The target was the sulfur carrier protein ThiS from Staphylococcus.

Target sequence: MVNTKEVSLMNLNINGDAFEIDRLMTIAELIECLEIEGKRIAIELNGQVIKRSLWPTYTLSDNDQIEILEFVGGG

Starting antibody Fv, numbered sequentially along each chain: VH: EVQLVESGGGVVQPGGSLRLSCVASGFTVSDATINWVRQAPGKGLEWVAFVKPPGNIRYYAESVRGRFTISRDDSKNTVFLQMDSLRPEDTAIYYCAKKDRDADRRIYSRVLGHWGQGTLVTVSS VL: QSALTQPASVSGSPGQSITISCTGTTSEIGDDTGVSWYQQHPGKAPKAIIFDNSKRPSGISNRFSGSKFGNTASLTISGLQAEDEADYYCAAAVNLANLLFGGGTKVTVL

The two are predicted to dock like this:
Amino acid sequence: MVNTKEVSLMNLNINGDAFEIDRLMTIAELIECLEIEGKRIAIELNGQVIKRSLWPTYTLSDNDQIEILEFVGGG
Amino acid sequence: EVQLVESGGGVVQPGGSLRLSCVASGFTVSDATINWVRQAPGKGLEWVAFVKPPGNIRYYAESVRGRFTISRDDSKNTVFLQMDSLRPEDTAIYYCAKKDRDADRRIYSRVLGHWGQGTLVTVSS
Amino acid sequence: QSALTQPASVSGSPGQSITISCTGTTSEIGDDTGVSWYQQHPGKAPKAIIFDNSKRPSGISNRFSGSKFGNTASLTISGLQAEDEADYYCAAAVNLANLLFGGGTKVTVL
Repeated sequence: MVNTKEVSLMNLNINGDAFEIDRLMTIAELIECLEIEGKRIAIELNGQVIKRSLWPTYTLSDNDQIEILEFVGGG
Repeated sequence: EVQLVESGGGVVQPGGSLRLSCVASGFTVSDATINWVRQAPGKGLEWVAFVKPPGNIRYYAESVRGRFTISRDDSKNTVFLQMDSLRPEDTAIYYCAKKDRDADRRIYSRVLGHWGQGTLVTVSS
Repeated sequence: QSALTQPASVSGSPGQSITISCTGTTSEIGDDTGVSWYQQHPGKAPKAIIFDNSKRPSGISNRFSGSKFGNTASLTISGLQAEDEADYYCAAAVNLANLLFGGGTKVTVL
């Protein structure tokens, strides 16, 4: 059933903007998809900081509100 | 050698549809962020949309949201822009462009390092 | 539709230096923003000449330099040559996805 028209769309709000995504993904997969996996960042999901150790297994849900905070300096 | 070749442009009446293709070589579209950028005759550049793997994350300029759909076919190494409900202000040369990873030092940084030569879309009655 | 602010045109004689400004709001060009610059000759696709405010892609002459201060990015072309006559666009990523271009500057070599 590859290439069916009935692909589930998931919408995420990331840093104030809406993105369309056509599969389930974890926080870690989102970070890789955004090409920021090597940066010093923190993730706030729906108002709660999610520790890095949970990113590989934390599955995002439709309409999740995500804030990505980058730490600069002091590095 | 990275190359991008656009096709599918043409003349269409308002309300019509076109599907643009962007065929890639020298890289795989499944590993890259591909953008569409347009340029109306005698005007500047306007970003339109992008798609990025995995999961086909897509984002659209407000001027085209709901009318345009970006997609990719990894087996053909091709990205598409389906344009529906076309308006005269959509008249432009449409470029596809690849984001270079060298510019990813900041989360608010993007450079379009490789561009195709464009395909002309004319929307007129 | 908003655009980053660039002068409509700049001119100079061969051998001179010229500077093109690109100004946005704090949300468009801030401390964490990487500005890129594109050169476009008539009938040709744009070509990236500066990224991350001041870096040059491989193959781009060091006559092109970029900087950013506050909400203004600048492109300087030193040793102006006839082939530098083109349109120049700045661009800034205003979020993780959206790329905002400047209105463009036509450079004329006298």

All structures and all effects of sequence changes described here came from computational prediction, and none was measured.

## Mutant 1: VH position 107

The first replacement was VH isoleucine 107 to threonine, in CDR-H3. The starting design, which served as the reference, had no reliable placement on ThiS, so Ile107 had no known partners. The change was predicted to be harmless but no help, and was not kept. With a smaller, more polar side chain here, the binding mode remained unresolved.

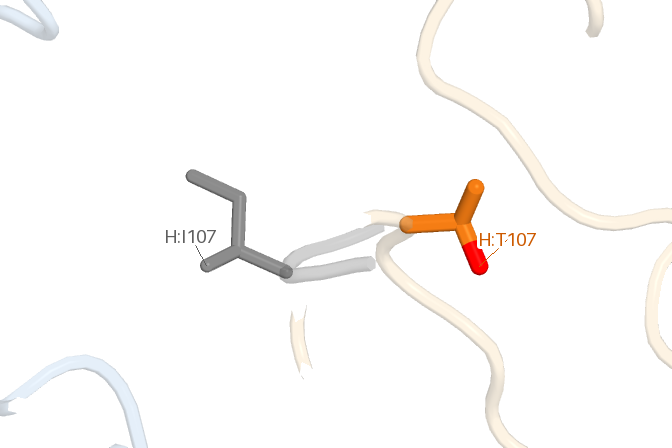
VH isoleucine 107 to threonine is shown with the old binder laid onto the new pose and no target residue near enough to draw; close-ups use gray for the old side chain, orange for the new and blue for the target. Dashes in these pictures mark polar contacts in a single prediction; some don't hold up in repeat predictions, and the text doesn't count them.

## Mutant 2: VH positions 59 and 106

VH tyrosine 59 to methionine, in CDR-H2, was paired with VH arginine 106 to lysine, in CDR-H3. Neither original residue had contacts that could be trusted. Predicted affinity fell, and the starting design remained the reference. The mutant had lost an aromatic ring and a guanidinium group, but it too lacked a dependable pose, so the cause could not be traced.

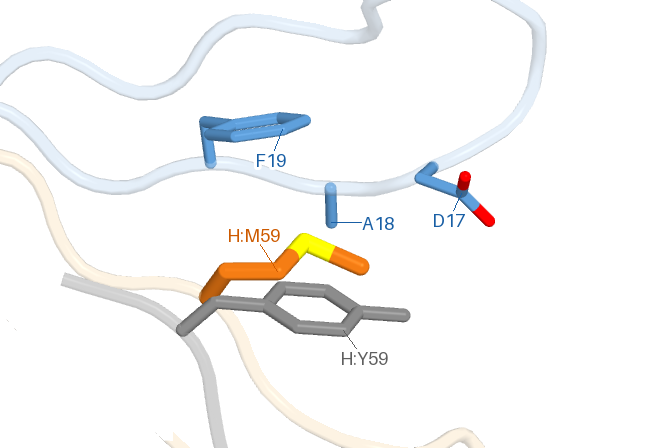
VH tyrosine 59 to methionine is shown with target Asp17, Ala18 and Phe19.

## Mutant 3: VH positions 33 and 101

This mutant combined VH threonine 33 to valine, in CDR-H1, with VH arginine 101 to methionine, in CDR-H3. The partners of both residues were still unknown. The pair was predicted to be harmful and was dropped. No clear pose emerged. Removing a hydroxyl and a positive charge may have been unfavorable against an acidic target, though no contacts confirmed this.

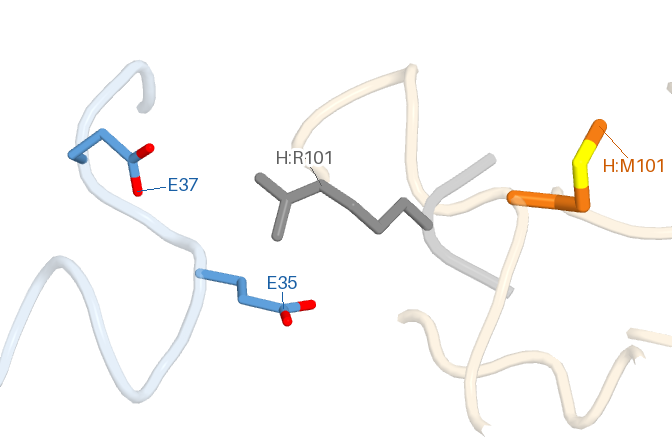
VH arginine 101 to methionine is shown with target Glu35 and Glu37.

## Mutant 4: VH positions 55 and 107

VH glycine 55 to alanine, in CDR-H2, came with VH isoleucine 107 to leucine, again at positions with no established contacts. The modelled interface improved, and this mutant became the reference.

The antibody now had a defined pose. VH Ala55 made a main-chain hydrogen bond with target Asp22 and rested against Arg23. VH Leu107 lay against target Ile36, Ile68 and Glu70, with a backbone hydrogen bond to Glu70. Alanine may have steadied its loop, and leucine's branching may have suited the target isoleucines, but the two contributions could not be separated.

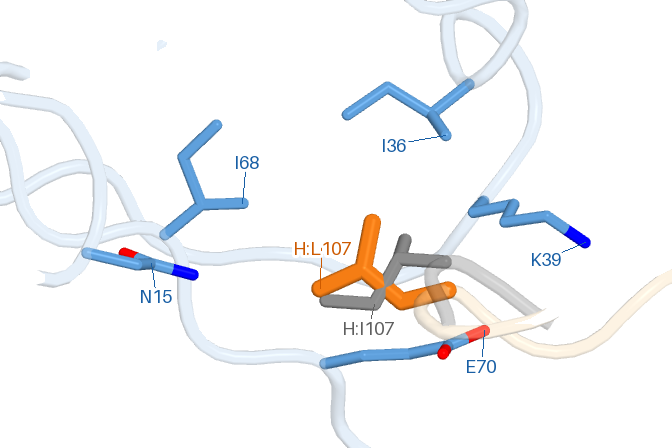
VH isoleucine 107 to leucine is shown with target Asn15, Ile36, Lys39, Ile68 and Glu70.

## Mutant 5: VH positions 55 and 57

The replacements were VH alanine 55 to glutamate and VH isoleucine 57 to tyrosine, both in CDR-H2. Ala55 had contacted target Asp22 and Arg23, while Ile57 had sat in a hydrophobic patch of target Phe19, Ile21, Met25 and Cys33. The mutant was predicted to bind more weakly and was set aside. Its pose became uncertain. Glutamate could have been repelled by Asp22, or tyrosine could have been too large for the patch.

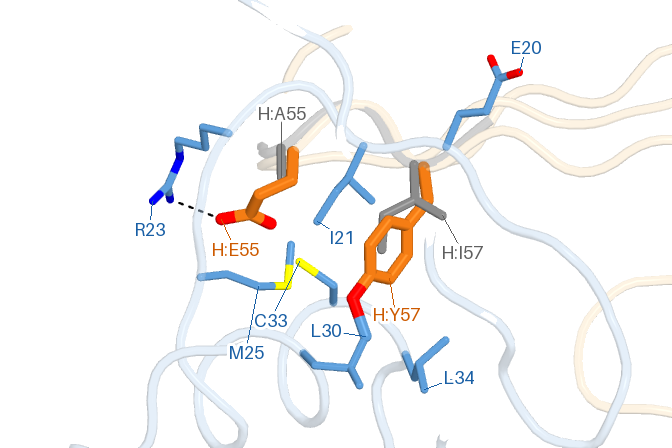
VH isoleucine 57 to tyrosine and alanine 55 to glutamate are shown with target Glu20, Ile21, Arg23, Met25, Leu30, Cys33 and Leu34.

## Mutant 6: VH position 57 and VL position 96

VH isoleucine 57 to lysine was tested with VL leucine 96 to histidine, in CDR-L3. Ile57 had occupied the patch around target Phe19, and Leu96 had touched target Ile14. The result was a large predicted loss, and neither replacement was retained. No reliable pose survived. Both put polar groups against nonpolar surface, and burying a lysine charge would be especially costly, although its effect was not isolated.

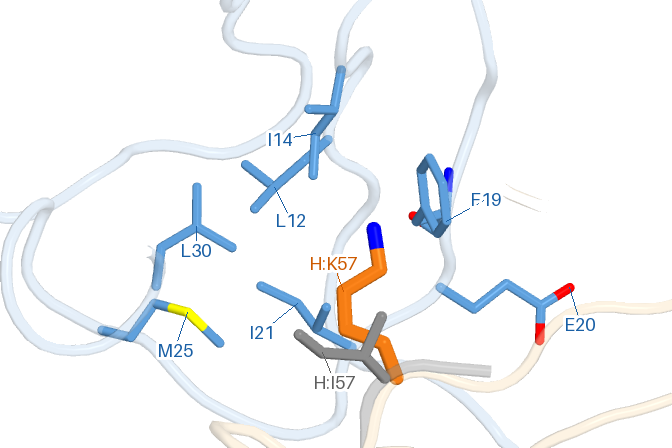
VH isoleucine 57 to lysine, laid onto the earlier pose, is shown with target Leu12, Ile14, Phe19, Glu20, Ile21, Met25 and Leu30.

## Mutant 7: VH positions 58 and 104

VH arginine 58 to asparagine, in CDR-H2, accompanied VH aspartate 104 to glutamate, in CDR-H3. Arg58 had formed a main-chain hydrogen bond with target Glu20 and a salt bridge with Asp22, whereas Asp104 had only grazed target Lys39. The modelled interface deteriorated, leaving mutant 4 as the reference. The placement was no longer dependable. Neutral asparagine could not preserve the salt bridge, a plausible cause, though the longer acid at 104 may also have mattered.

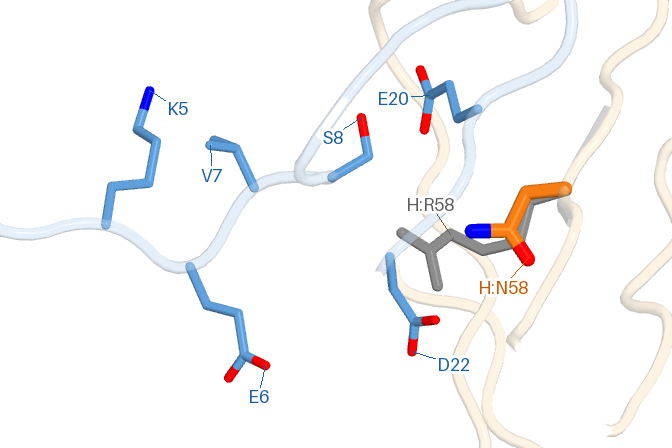
VH arginine 58 to asparagine is shown with target Lys5, Glu6, Val7, Ser8, Glu20 and Asp22.

## Mutant 8: VH position 58

VH arginine 58 to aspartate was made alone, reversing the charge of the residue that had engaged target Glu20 and Asp22. Predicted affinity dropped, so arginine stayed. The mutant could not be placed with confidence. An acid facing acidic neighbors would trade attraction for repulsion, and together with mutant 7 this suggested that the site favored a positive charge.

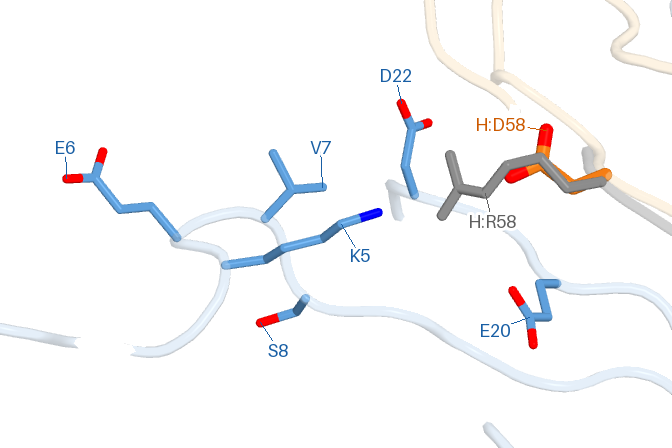
VH arginine 58 to aspartate is shown with target Lys5, Glu6, Val7, Ser8, Glu20 and Asp22.

## Mutant 9: VL position 98

VL asparagine 98 to valine altered a CDR-L3 residue that had made no consistent contact with ThiS. It was predicted to be helpful and was carried into the new reference. Val98 also stayed clear of the target, but VH Arg58 gained packing against target Glu20. Any benefit was presumably indirect, perhaps through loop shape, and the contacts did not establish a mechanism.

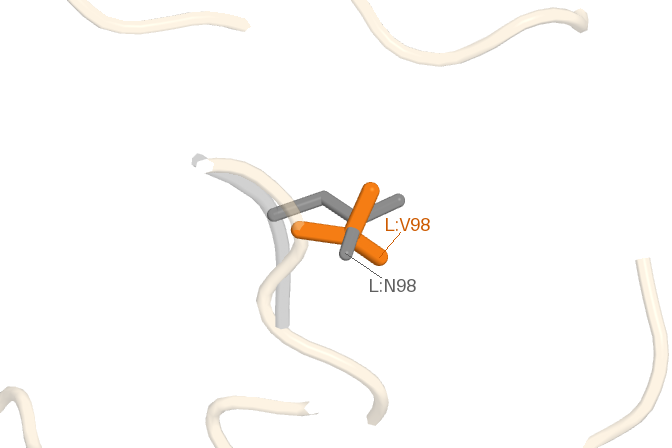
VL asparagine 98 to valine is shown with no target residue close enough to draw.

## Mutant 10: VH position 52 and VL position 97

VH lysine 52 to tryptophan, in CDR-H2, was combined with VL alanine 97 to lysine, in CDR-L3. Lys52 had leaned on target Leu34, and Ala97 on target Phe19. The combination gave a predicted loss and was discarded. Its binding mode was unresolved. Either a bulky indole near Leu34 or a long, charged side chain near Phe19 could have disturbed the fit.

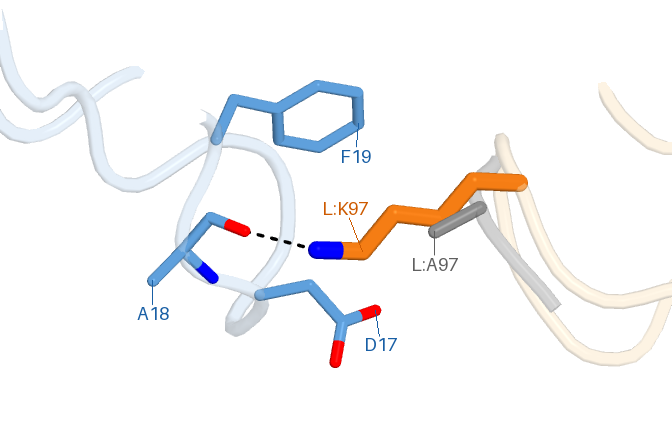
VL alanine 97 to lysine is shown with target Asp17, Ala18 and Phe19.

## Mutant 11: VH position 53

VH proline 53 to phenylalanine changed a CDR-H2 residue that had just brushed target Cys33. Binding was predicted to weaken, and mutant 9 remained the reference.

Phe53 found no stable partner. VH Lys52 shifted from target Leu34 to Cys33 and Glu35, and VH Arg105 gained a hydrogen bond to the Glu35 backbone. Meanwhile, VH Arg58 lost its packing on target Glu20, as did VL Leu96 on target Asn15. Removing proline's constraint may have reshaped the loop and shifted the interface.

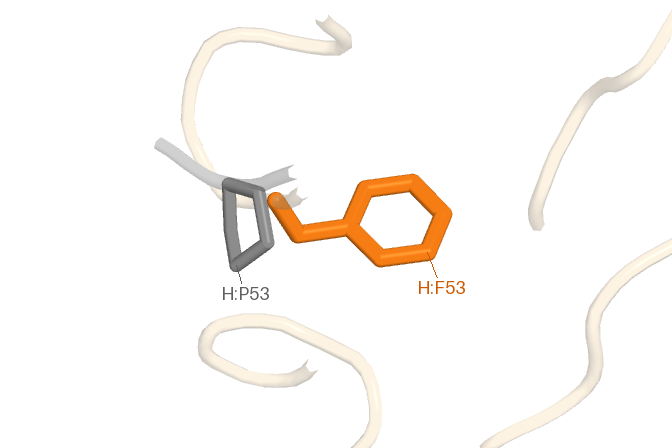
VH proline 53 to phenylalanine is shown with no target residue within drawing range.

## Mutant 12: VH position 54

The neighboring replacement, VH proline 54 to lysine, affected a residue that had rested on target Cys33. Predicted affinity rose sharply, making this mutant the reference.

Lys54 lay against both Glu32 and Cys33 in the target helix. VH Thr33 gained a hydrogen bond to target Glu35, VH Pro53 packed against that same glutamate, and VH Tyr60 reached target Glu20. In exchange, VH Ala55 lost its hydrogen bond with target Asp22, VH Arg101 left Glu35, and VH Arg105 lost its bond to the Leu34 backbone. A flexible, positive residue probably suited this acidic surface and let the loop settle differently, although Lys54 itself showed no salt bridge.

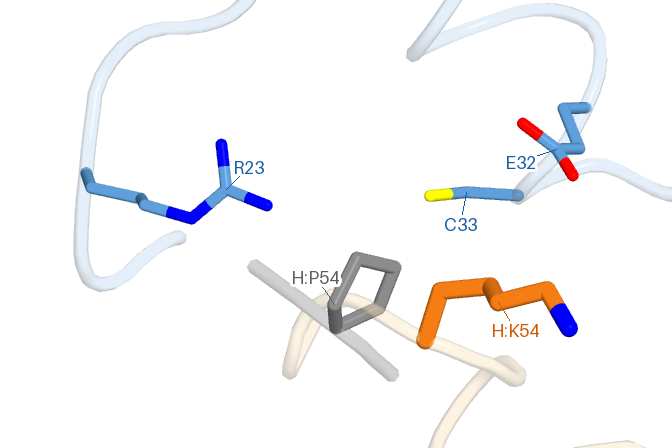
VH proline 54 to lysine is shown with target Arg23, Glu32 and Cys33.

## Mutant 13: VH position 53

VH proline 53 to phenylalanine was tried again, now that Pro53 lay against target Cys33 and Glu35. This time the modelled interface deteriorated severely, and proline was retained. The pose became unreliable. Pro53 was more closely engaged than before, which may explain why a large aromatic ring cost more here than in mutant 11.

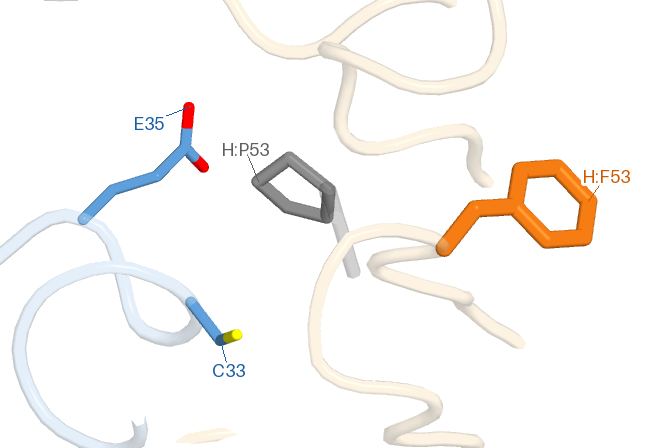
VH proline 53 to phenylalanine, laid onto the earlier pose, is shown with target Cys33 and Glu35.

## Mutant 14: VL position 34

VL glycine 34 to tyrosine added a large side chain in CDR-L1, where glycine had had no regular target partner. The replacement was predicted to be harmful and was not adopted. Tyr34 did not engage ThiS either, and VH Asp104 lost its backbone hydrogen bond to target Lys39. The added bulk may have nudged CDR-H3.

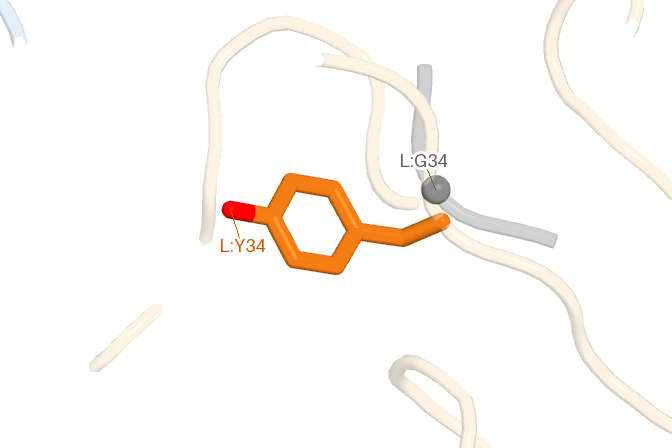
VL glycine 34 to tyrosine is shown with no target residue near enough to include.

## Mutant 15: VH position 105

VH arginine 105 to lysine kept the charge of a CDR-H3 residue that had lightly touched target Lys39 and Glu70. Predicted affinity was essentially unchanged, and mutant 12 stayed the reference. Lys105 made the same glancing contacts, while VH Arg101 regained packing on target Glu35. This peripheral position apparently accepted either basic side chain.

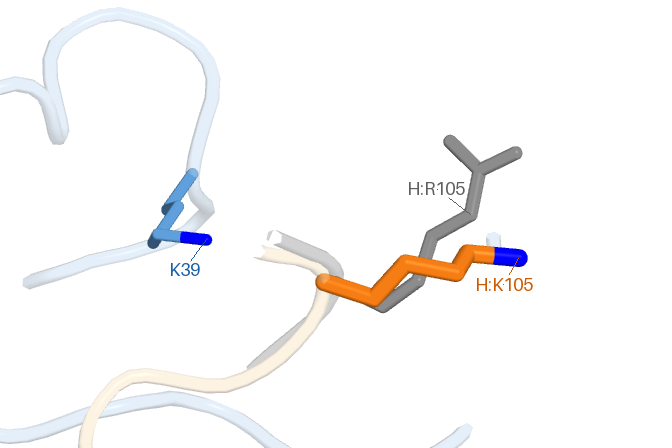
VH arginine 105 to lysine is shown with target Lys39.

## Mutant 16: VH positions 53 and 104

VH proline 53 to phenylalanine was joined by VH aspartate 104 to serine. Pro53 had contacted target Cys33 and Glu35, and Asp104 had held target Lys39 through a salt bridge and a backbone hydrogen bond. The mutant was predicted to bind much more weakly and was rejected. It had no trustworthy pose. Serine could not form the salt bridge, but Phe53 alone had already caused a large predicted loss, so serine's own effect remained unknown.

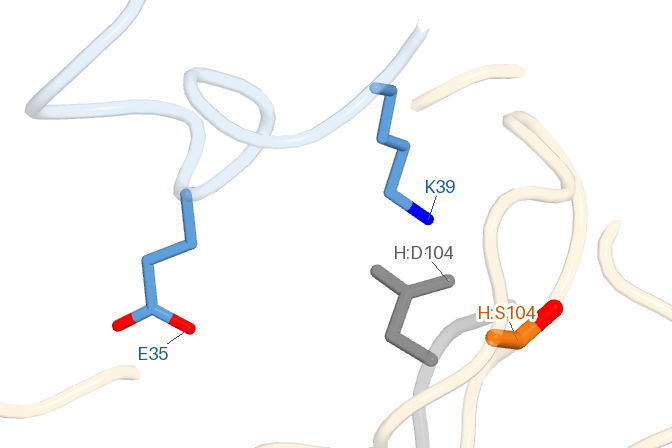
VH aspartate 104 to serine is shown with target Glu35 and Lys39.

## Mutant 17: VH position 107

VH leucine 107 to glutamate introduced a charge where leucine had contacted target Ile36, Ile68 and Glu70. Predicted affinity fell, and leucine was kept.

Glu107 made no lasting contact, probably because a carboxylate suited neither the isoleucines nor acidic Glu70. VH Asp104 lost its hydrogen bond to target Lys39, and VL Leu96 and Ala97 left target Asn15 and Phe19, respectively. New contacts from VH Lys52, Ile57 and Tyr60 to target Glu35, Leu34 and Glu20, respectively, did not appear to compensate.

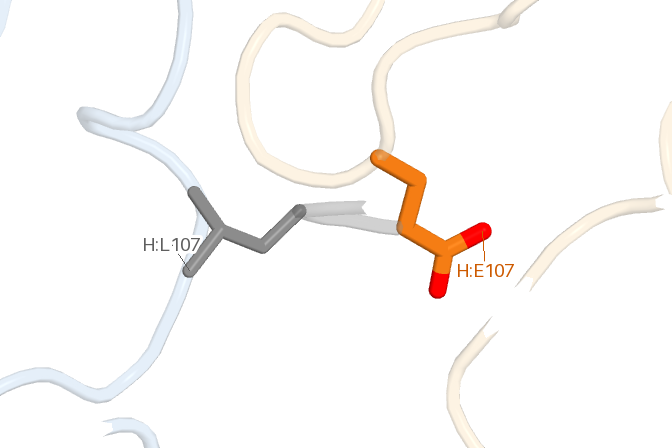
VH leucine 107 to glutamate is shown with the old binder laid onto the new pose and no target residue close enough to draw.

## The resulting design and what ThiS favored

Mutant 12 was the best design overall. It carried VH Lys54, Ala55 and Leu107 together with VL Val98. It was predicted to bind far more tightly than the starting design, although confidence in its interface was only moderate.

Final sequences: VH: EVQLVESGGGVVQPGGSLRLSCVASGFTVSDATINWVRQAPGKGLEWVAFVKPKANIRYYAESVRGRFTISRDDSKNTVFLQMDSLRPEDTAIYYCAKKDRDADRRLYSRVLGHWGQGTLVTVSS VL: QSALTQPASVSGSPGQSITISCTGTTSEIGDDTGVSWYQQHPGKAPKAIIFDNSKRPSGISNRFSGSKFGNTASLTISGLQAEDEADYYCAAAVNLAVLLFGGGTKVTVL

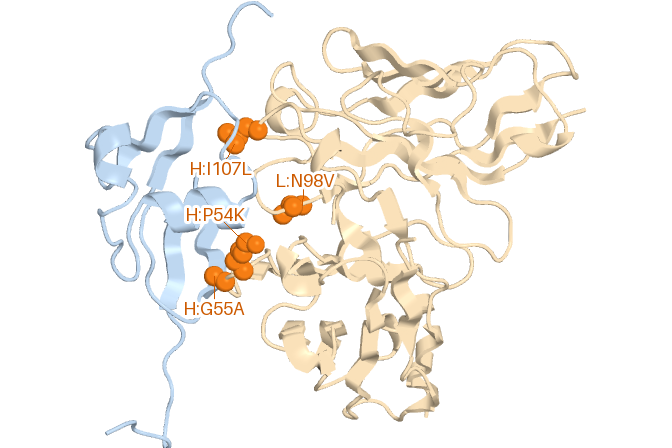
The final complex is shown with the target in pale blue, the binder in pale orange and the side chains that differed from the start as orange spheres.

The predictions favored aliphatic side chains at the hydrophobic sites: VH Ile57 against target Phe19, Ile21, Met25 and Cys33, and VH Leu107 against target Ile36 and Ile68. Target Phe19 was also covered by VH Phe50, VH Tyr59 and VL Ala97.

Around those sites, the models favored positive charge facing the target's acids. VH Arg58 paired with Glu20 and Asp22, VH Lys99 paired with Glu35, and VH Lys54 lay beside Glu32. VH Asp104 supplied the opposite charge for target Lys39. Hydrogen bonds ran from VH Thr33 to target Glu35, VH Asn56 to Asp22, VH Tyr108 to Asn15, and VH Tyr59 and VL Asn95 to Asp17, though these were not tested individually.

The clearest things to avoid, according to the predictions, were an acid at VH 58 or 107, phenylalanine in place of VH Pro53, and tyrosine at VL 34. Paired replacements also argued, less firmly, against charge or aromatic bulk at VH 57.